Target, a response regulator from a Sphingobacteriaceae bacterium: MRKILVIDDDTGVLELVEEILNYEGYQVVPLTFCQDILLTISQYDPALIIMDYFLNGINGGALCQLIKQTDATAHLPVLLYSAYPDIKRDLDHFGCDAFLAKPFDITELTQTVSTLLQMNADFLI

Starting design, a 67-residue minibinder: DDKEEIEILISRWSFFIKYLRELMEEAEKEEDEEEKEELREAVQRAFKALASAVLAFLRRRRRRRRQ

Computed backbone of the complex, before any changes:
């Protein structure tokens, strides 16, 4: 069972994303707070990371850059989502593998997750 | 059955998301930055309300299954 780390300080959205992904057969680690992303990745060993751009006053794009700049974690797919449409212009700067603007469709979420996990090439569904 | 309920939920979610996206596009056309931000926030509140409602229905289905 592939673990998906989901970090979002909006508990309503976080819990819905968790429920949807659980229904699709994924194991979800939901966090409303992340003080050290690299330590958190080491603790949970996720196959995919989903982050809100705004995390407790911290820039999720900056966390994505840190993940991608670190040899041990650079391979992990990162999906950013945000209520801020303007950050779509800066996605190359963050290095994320995918982006979803809020409001997003359930099918977009599940299709994007499936695509990102296939980049790790474990299974065809 | 459960599969039909989920498909209906997904279809209705997609319909509302399409509408909310149209409202976001209209909000982006607003020239007044304060008004634009107010419209953006209104759409985000509607999205969060939709998410909460859908979560409640999914949790009721899960509880029913456990019995």

The site on the target is a hydrophobic stretch formed by Leu16, Ile20, Pro103, Phe104 and Ile106, bordered by Tyr23 and by acidic residues including Glu15, Glu19, Asp86, Asp105 and Glu108. The binder lays two helices across it. Its first helix runs from target Tyr23 to the loop around target Pro103, and its second returns from that loop to the helix carrying target Leu16 and Glu19. All structures and effects on binding here are computed estimates, not measurements.

The first variant carries p.Glu37Leu, p.Val54Phe and p.Leu58Asn. Once these are in the sequence, predicted affinity is far higher. Binder Val54 reaches only target Leu16, whereas Phe54 also meets Ile20 and Ile106, plausibly filling hydrophobic space that valine leaves open. Binder Asn58 hydrogen-bonds to target Glu19, where leucine only rested against it, and binder Leu37 makes no lasting contact. The credit cannot be divided, and all three edits enter the working design.

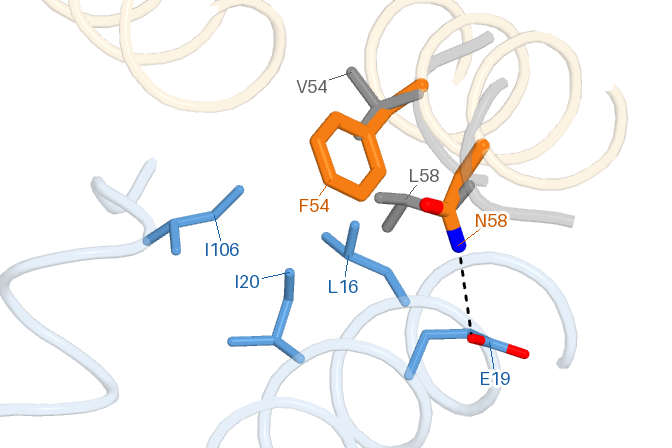
The edits p.Val54Phe and p.Leu58Asn with target Leu16, Glu19, Ile20 and Ile106, showing old side chains gray, new ones orange and target residues blue. These views use one predicted model apiece and draw its polar contacts as dashes; only those that persist from model to model count as bonds in the text.

The predicted effect of p.Leu20Arg, p.Glu28Asn and p.Arg62Asp is much weaker engagement than in the working design. No reliable bound structure emerges, so only the old contacts offer clues. Binder Leu20 lies on target Pro103, a poor partner for a charged group. Binder Arg62 forms a salt bridge with target Glu19, which aspartate would probably repel.

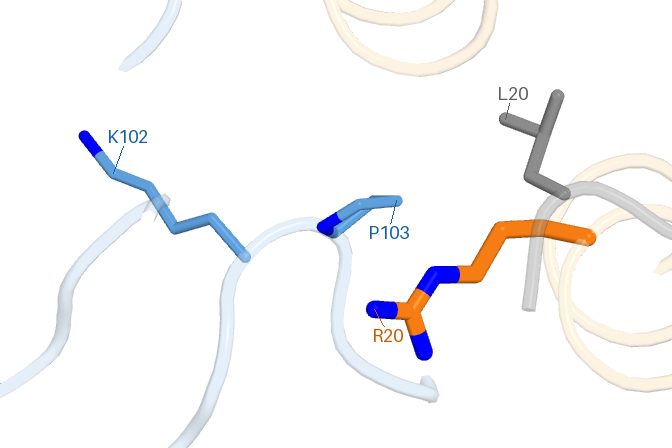
The edit p.Leu20Arg beside target Lys102 and Pro103.

Consider p.Ile6Arg, p.Phe47His and p.Phe54Gln, which together are expected to worsen binding greatly. The binder cannot be placed with confidence. In the working design, Ile6 meets target Tyr23, Phe47 covers target Lys102 to Phe104, and Phe54 sits on the patch around target Leu16. Making all three polar presumably removes much of the hydrophobic burial.

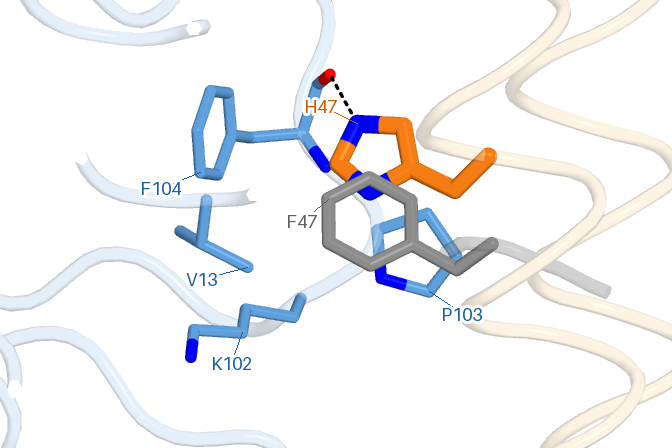
The edit p.Phe47His with target Val13, Lys102, Pro103 and Phe104.

According to the prediction, the variant with p.Ile17Val, p.Glu41Val and p.Leu55Phe binds far worse than the working design, and its placement is uncertain. Before the edits, binder Ile17 lies along target Pro103 to Asp105, binder Leu55 fits against target Glu15, Leu16 and Glu19, and binder Glu41 has no regular partner. A rigid ring at 55 may fit poorly against the target helix, though there are no new contacts to confirm this.

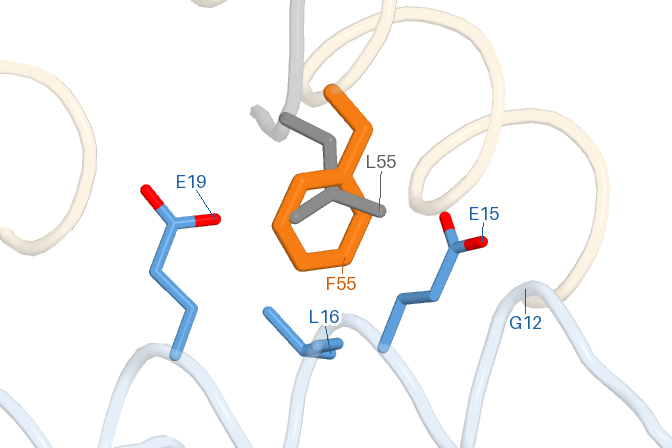
The edit p.Leu55Phe against target Gly12, Glu15, Leu16 and Glu19.

Combining p.Lys3Glu, p.Ser14Lys and p.Ile17Val yields a binder modelled to grip the target less firmly. Binder Ser14 hydrogen-bonds to target Asp105, while Lys14 only leans on it despite the complementary charge, perhaps because it is too long for the spacing. Binder Val17 keeps target Pro103 and Phe104 but loses Asp105. Binder position 3 just grazes target Tyr23 either way.

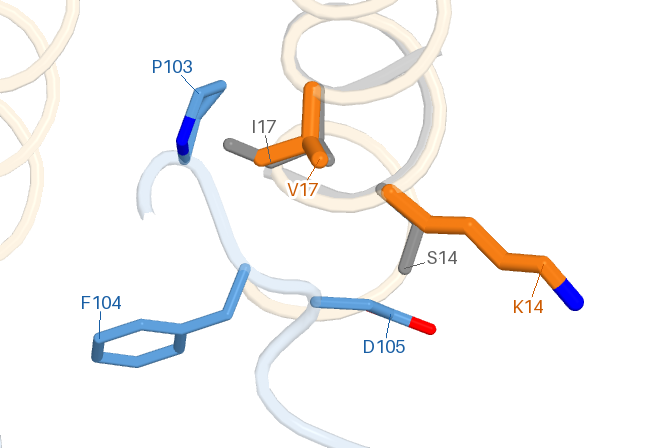
The edits p.Ile17Val and p.Ser14Lys with target Pro103, Phe104 and Asp105.

With p.Ile17Val, p.Glu28Leu and p.Leu55Asn in place, predicted affinity is about unchanged. Binder Val17 again loses target Asp105, and binder Leu28 removes a negative charge near target Asp86. Binder Asn55 trades some packing for hydrogen bonds to the backbone of target Gly12 and Leu16. Elsewhere, binder Ile10 gains target Ile20 and binder Met24 leaves target Pro85. Gains and losses may cancel, and the working design stays as it is.

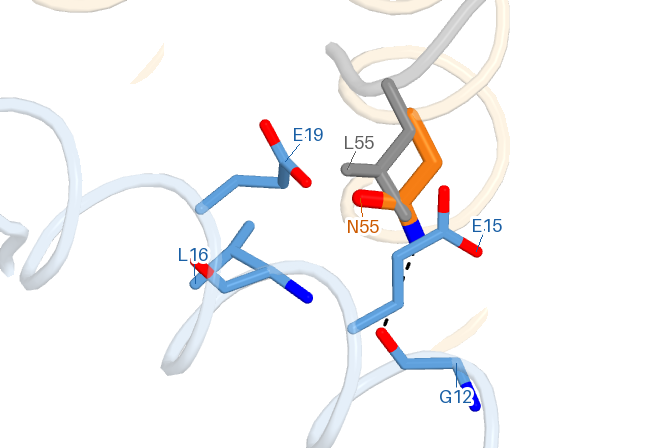
The edit p.Leu55Asn beside target Gly12, Glu15, Leu16 and Glu19.

The computed effect of p.Glu7Gln, p.Arg21Ile and p.Glu28Gln is reduced engagement. Binder Arg21 donates a hydrogen bond to the backbone of target Pro103 and pairs with target Glu108. Isoleucine lies against the same loop but can supply neither interaction. Binder Trp13 also loses its hydrogen bond to the backbone of target Phe104, suggesting a wider loosening along the loop. Both new glutamines only skim the target.

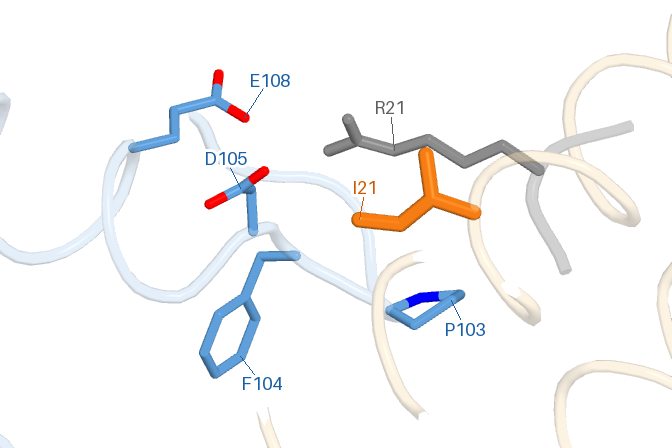
The edit p.Arg21Ile with target Pro103, Phe104, Asp105 and Glu108.

Take p.Lys3Asn, p.Val43Ala and p.Asn58Tyr, which are predicted to weaken binding sharply. Binder Ala43 no longer reaches target Pro103 as valine does. Binder Tyr58 rests against target Glu19 and Tyr23 but gives up the asparagine's hydrogen bond. New contacts from binder Met24 to target Pro103 and from binder Arg59 to target Glu19 apparently do not compensate.

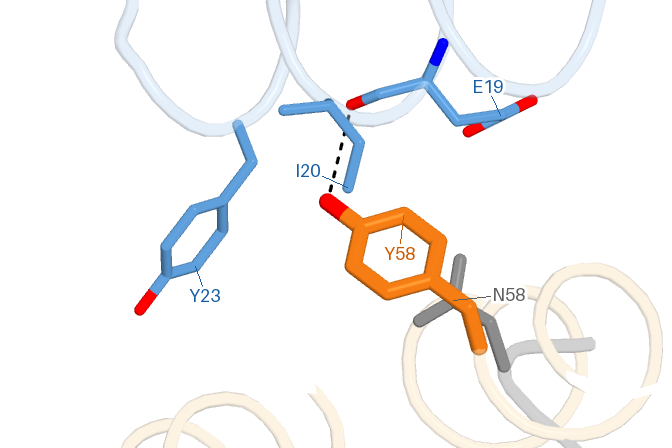
The edit p.Asn58Tyr near target Glu19, Ile20 and Tyr23.

In the prediction, the variant with p.Ile6Gln, p.Arg21Gly and p.Arg40Lys binds far worse than the working design. Binder Gly21 loses the links to target Pro103 and Glu108, and glycine may also destabilize the helix. Binder Lys40 keeps the positive charge but not the salt bridge to target Asp86, so arginine's reach may matter. Binder Gln6 still touches target Tyr23.

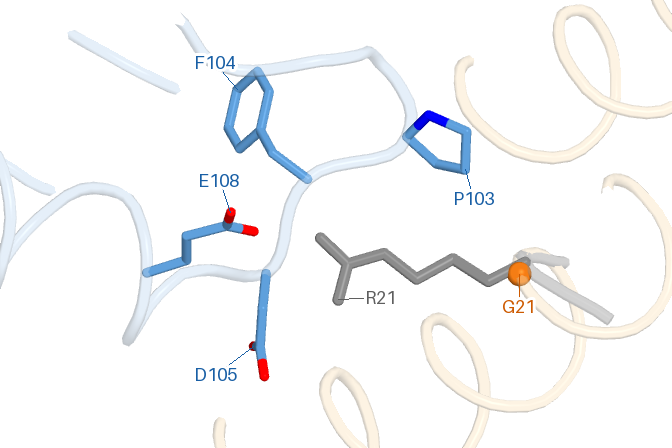
The edit p.Arg21Gly beside target Pro103, Phe104, Asp105 and Glu108.

Together, p.Ile6Phe, p.Glu28Gln and p.Leu55Phe yield a binder expected to hold the target much less firmly. Binder Phe6 adds target Ile20 to its contact with Tyr23, but binder Phe55 loses target Leu16. The salt bridge from binder Arg59 to target Glu15 disappears, as does the contact of binder Met24 with target Pro85. This second setback with Phe55 supports a poor fit for the ring without isolating it.

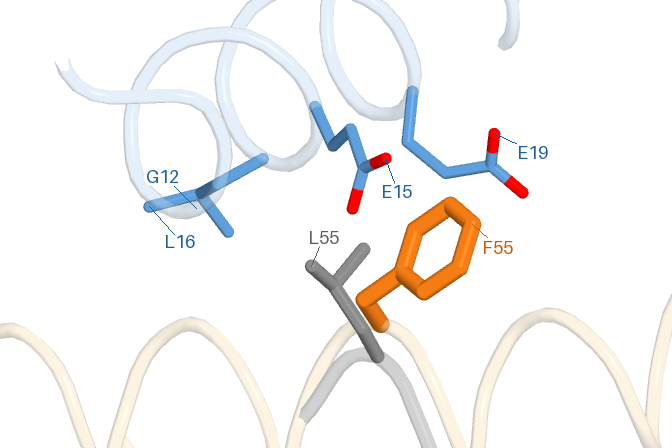
The edit p.Leu55Phe with target Gly12, Glu15, Leu16 and Glu19.

Once p.Ser14Lys, p.Ser52Arg and p.Phe54Leu are introduced, computed affinity is far lower. Binder Leu54 only brushes target Leu16 and Ile106 and misses Ile20, which suggests that this position needs size as well as hydrophobicity. Binder Lys14 drops the hydrogen bond to target Asp105, and binder Arg52 finds no partner. Packing of binder Ile10 on target Ile106 is also lost.

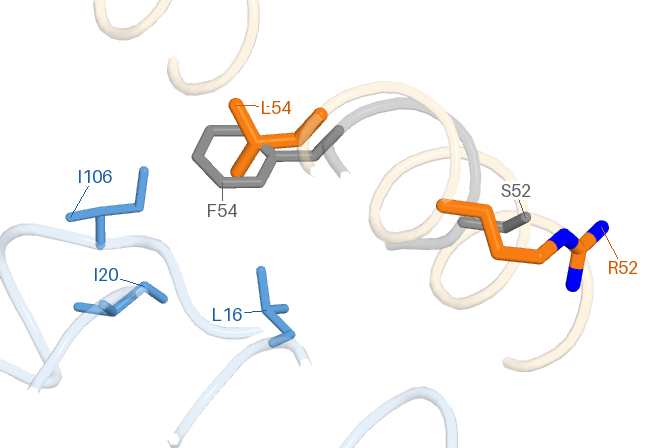
The edits p.Phe54Leu and p.Ser52Arg with target Leu16, Ile20 and Ile106.

The modelled effect of p.Ile6Trp, p.Phe54Ile and p.Arg62Ile is weaker engagement. Binder Ile54 retains only a glancing contact with target Leu16, and binder Ile62 cannot pair with target Glu19. Other contacts may soften the loss: binder Trp6 reaches target Ile20, binder Arg59 takes up target Glu19, and binder Arg61 settles on target Tyr23.

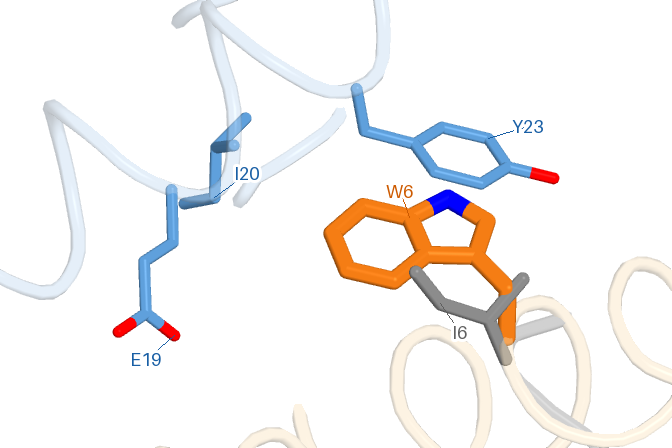
The edit p.Ile6Trp beside target Glu19, Ile20 and Tyr23.

Consider p.Ile6Val, p.Ile17Val and p.Ala51Val, which are predicted to improve binding. Binder Ala51 touches only target Leu16, while Val51 also covers Gly12 and Val13. Glycine leaves room on a helix surface that a slightly larger partner can fill. Binder Val6 and Val17 keep the contacts of the isoleucines, so position 51 is the likeliest contributor, though it is not tested alone. Binder Gln44 and Leu55 shed a little packing. All three edits join the working design.

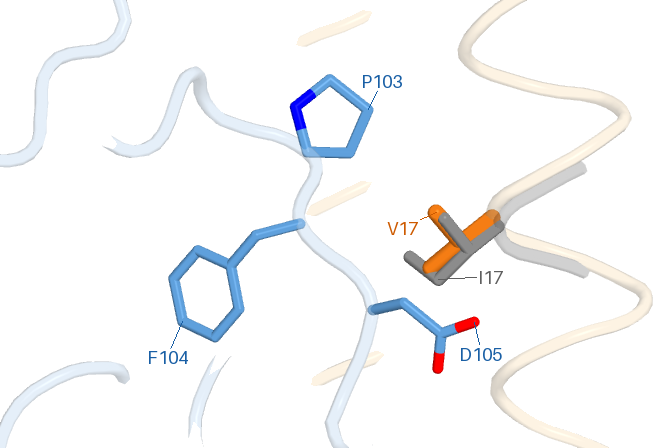
The edit p.Ile17Val against target Pro103, Phe104 and Asp105.

According to the prediction, the variant with p.Val6Ile, p.Trp13Phe and p.Arg66Gln binds better than this updated working design. Binder Phe13 keeps target Leu16 and Ile106 but gives up Asp105 and the backbone hydrogen bond to Phe104. The restored binder Ile6 stays on target Tyr23, and binder Gln66 has no stable contact. Binder Gln44 regains packing on target Lys102, while binder Val51 loses target Val13. These contacts do not readily explain the gain. The three edits are carried forward.

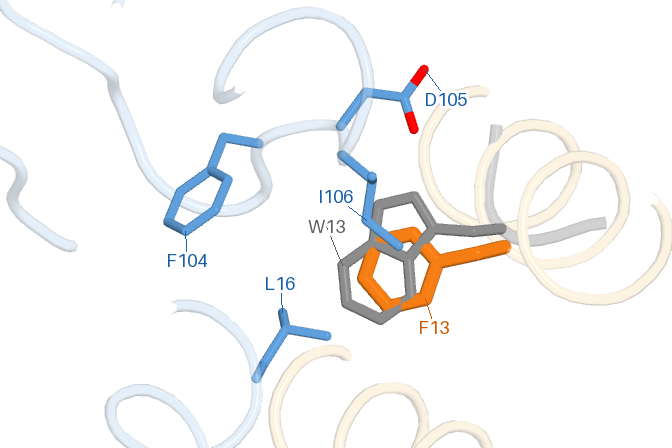
The edit p.Trp13Phe with target Leu16, Phe104, Asp105 and Ile106.

Adding p.Ile10Met, p.Gln44Met and p.Phe47Trp yields a binder with a looser predicted grip. Binder Met10 gains target Ile20 and Tyr23, and binder Trp47 gains target Val13, while binder Met44 forfeits a hydrogen bond to the backbone of target Lys102. Binder Val17, Leu20 and Phe54 lose target Phe104, Pro103 and Ile106, respectively. The longer or bulkier side chains may win their contacts by displacing their neighbours.

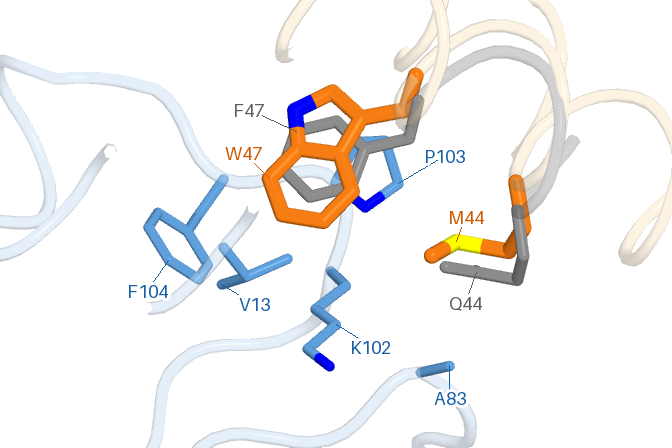
The edits p.Phe47Trp and p.Gln44Met with target Val13, Ala83, Lys102, Pro103 and Phe104.

With p.Met24Ala, p.Phe47Val and p.Arg62Tyr in the sequence, expected affinity is much lower, and no dependable complex is found. Judging from the old contacts, shortening binder Met24 and Phe47 would uncover target Pro85 and the loop from Lys102 to Phe104. Binder Tyr62 also lacks the charge to pair with target Glu19.

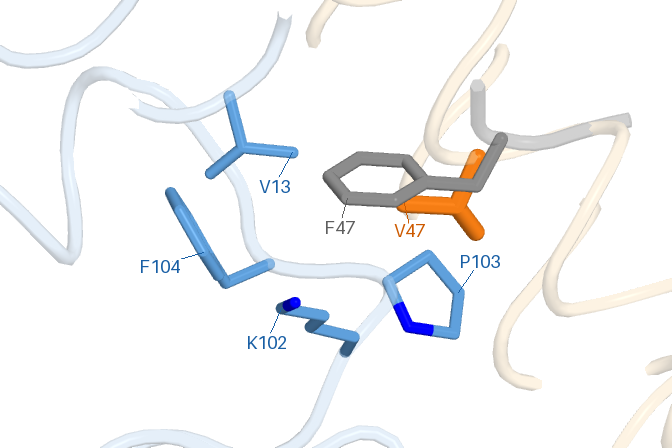
The edit p.Phe47Val, laid onto the earlier design's pose, with target Val13, Lys102, Pro103 and Phe104.

The predicted effect of p.Asp1Ser, p.Leu9Ala and p.Phe54Leu is greatly reduced engagement. Binder positions 1 and 9 make no persistent target contact before or after. Binder Leu54 again scarcely reaches target Leu16 and Ile106, although binder Leu55 picks up target Leu16. Loss of the ring is the simplest explanation, but an effect of binder Ala9 on the fold remains possible.

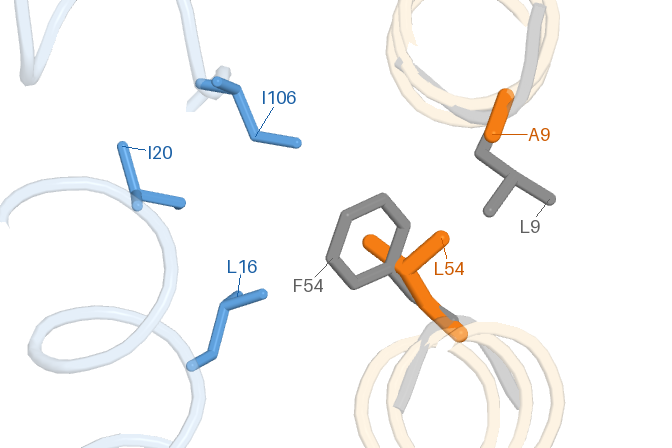
The edits p.Phe54Leu and p.Leu9Ala with target Leu16, Ile20 and Ile106.

Take p.Lys3Glu, p.Arg21Gln and p.Gln44Met, which are computed to leave binding about the same. Binder Gln21 hydrogen-bonds to both target Glu108 and the backbone of target Pro103, so a neutral donor appears able to stand in for arginine. Binder Met44 keeps target Ala83 and Lys102 without the backbone hydrogen bond, suggesting that bond is dispensable. Binder Glu3 remains marginal. These edits are not kept.

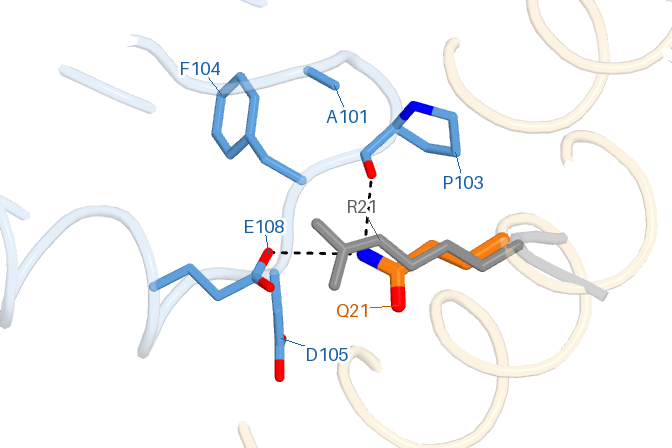
The edit p.Arg21Gln with target Ala101, Pro103, Phe104, Asp105 and Glu108.

The best design overall is the last working design: DDKEEIEILISRFSFFVKYLRELMEEAEKEEDEEEKLELREAVQRAFKALVSAFLAFNRRRRRRRQQ

It differs from the start by p.Trp13Phe, p.Ile17Val, p.Glu37Leu, p.Ala51Val, p.Val54Phe, p.Leu58Asn and p.Arg66Gln. It is predicted to bind far better, with a confidently modelled interface.

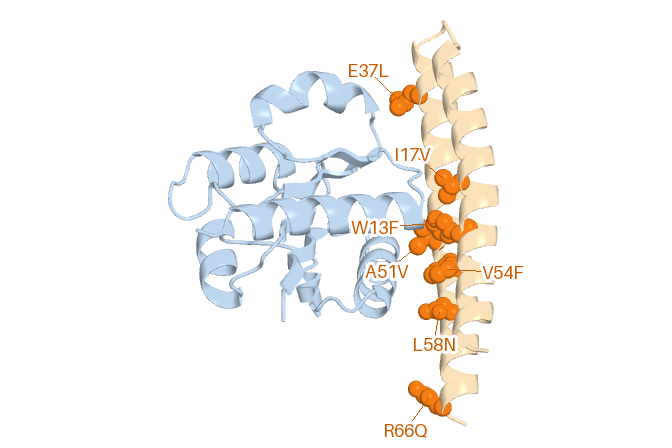
The whole final complex, with the target pale blue, the binder pale orange and side chains that differ from the start as orange spheres.

For this target, the predictions favor a closely fitted hydrophobic centre, although each positional preference is inferred from edits made in groups. The clearest are binder Phe54 over target Leu16, Ile20 and Ile106, and binder Phe47 over target Lys102 to Phe104. Around them, the favored binder has Phe13 on target Leu16 and Ile106, a compact Val51 by target Gly12, and medium nonpolar side chains at 17, 20 and 43 along the target's Pro103 loop.

At the acidic rim, the predictions favor well-placed donors and positive charges: binder Ser14 for target Asp105, binder Arg21 or Gln21 for target Glu108 and the Pro103 backbone, binder Arg40 for target Asp86, and binder Asn58 and Arg62 for target Glu19. In the binder, they argue against smaller or polar replacements at 47 and 54, tryptophan at 47, phenylalanine at 55, lysine at 14, a charge at 20, and side chains that give up the hydrogen bonds at 21 or the salt bridge at 62.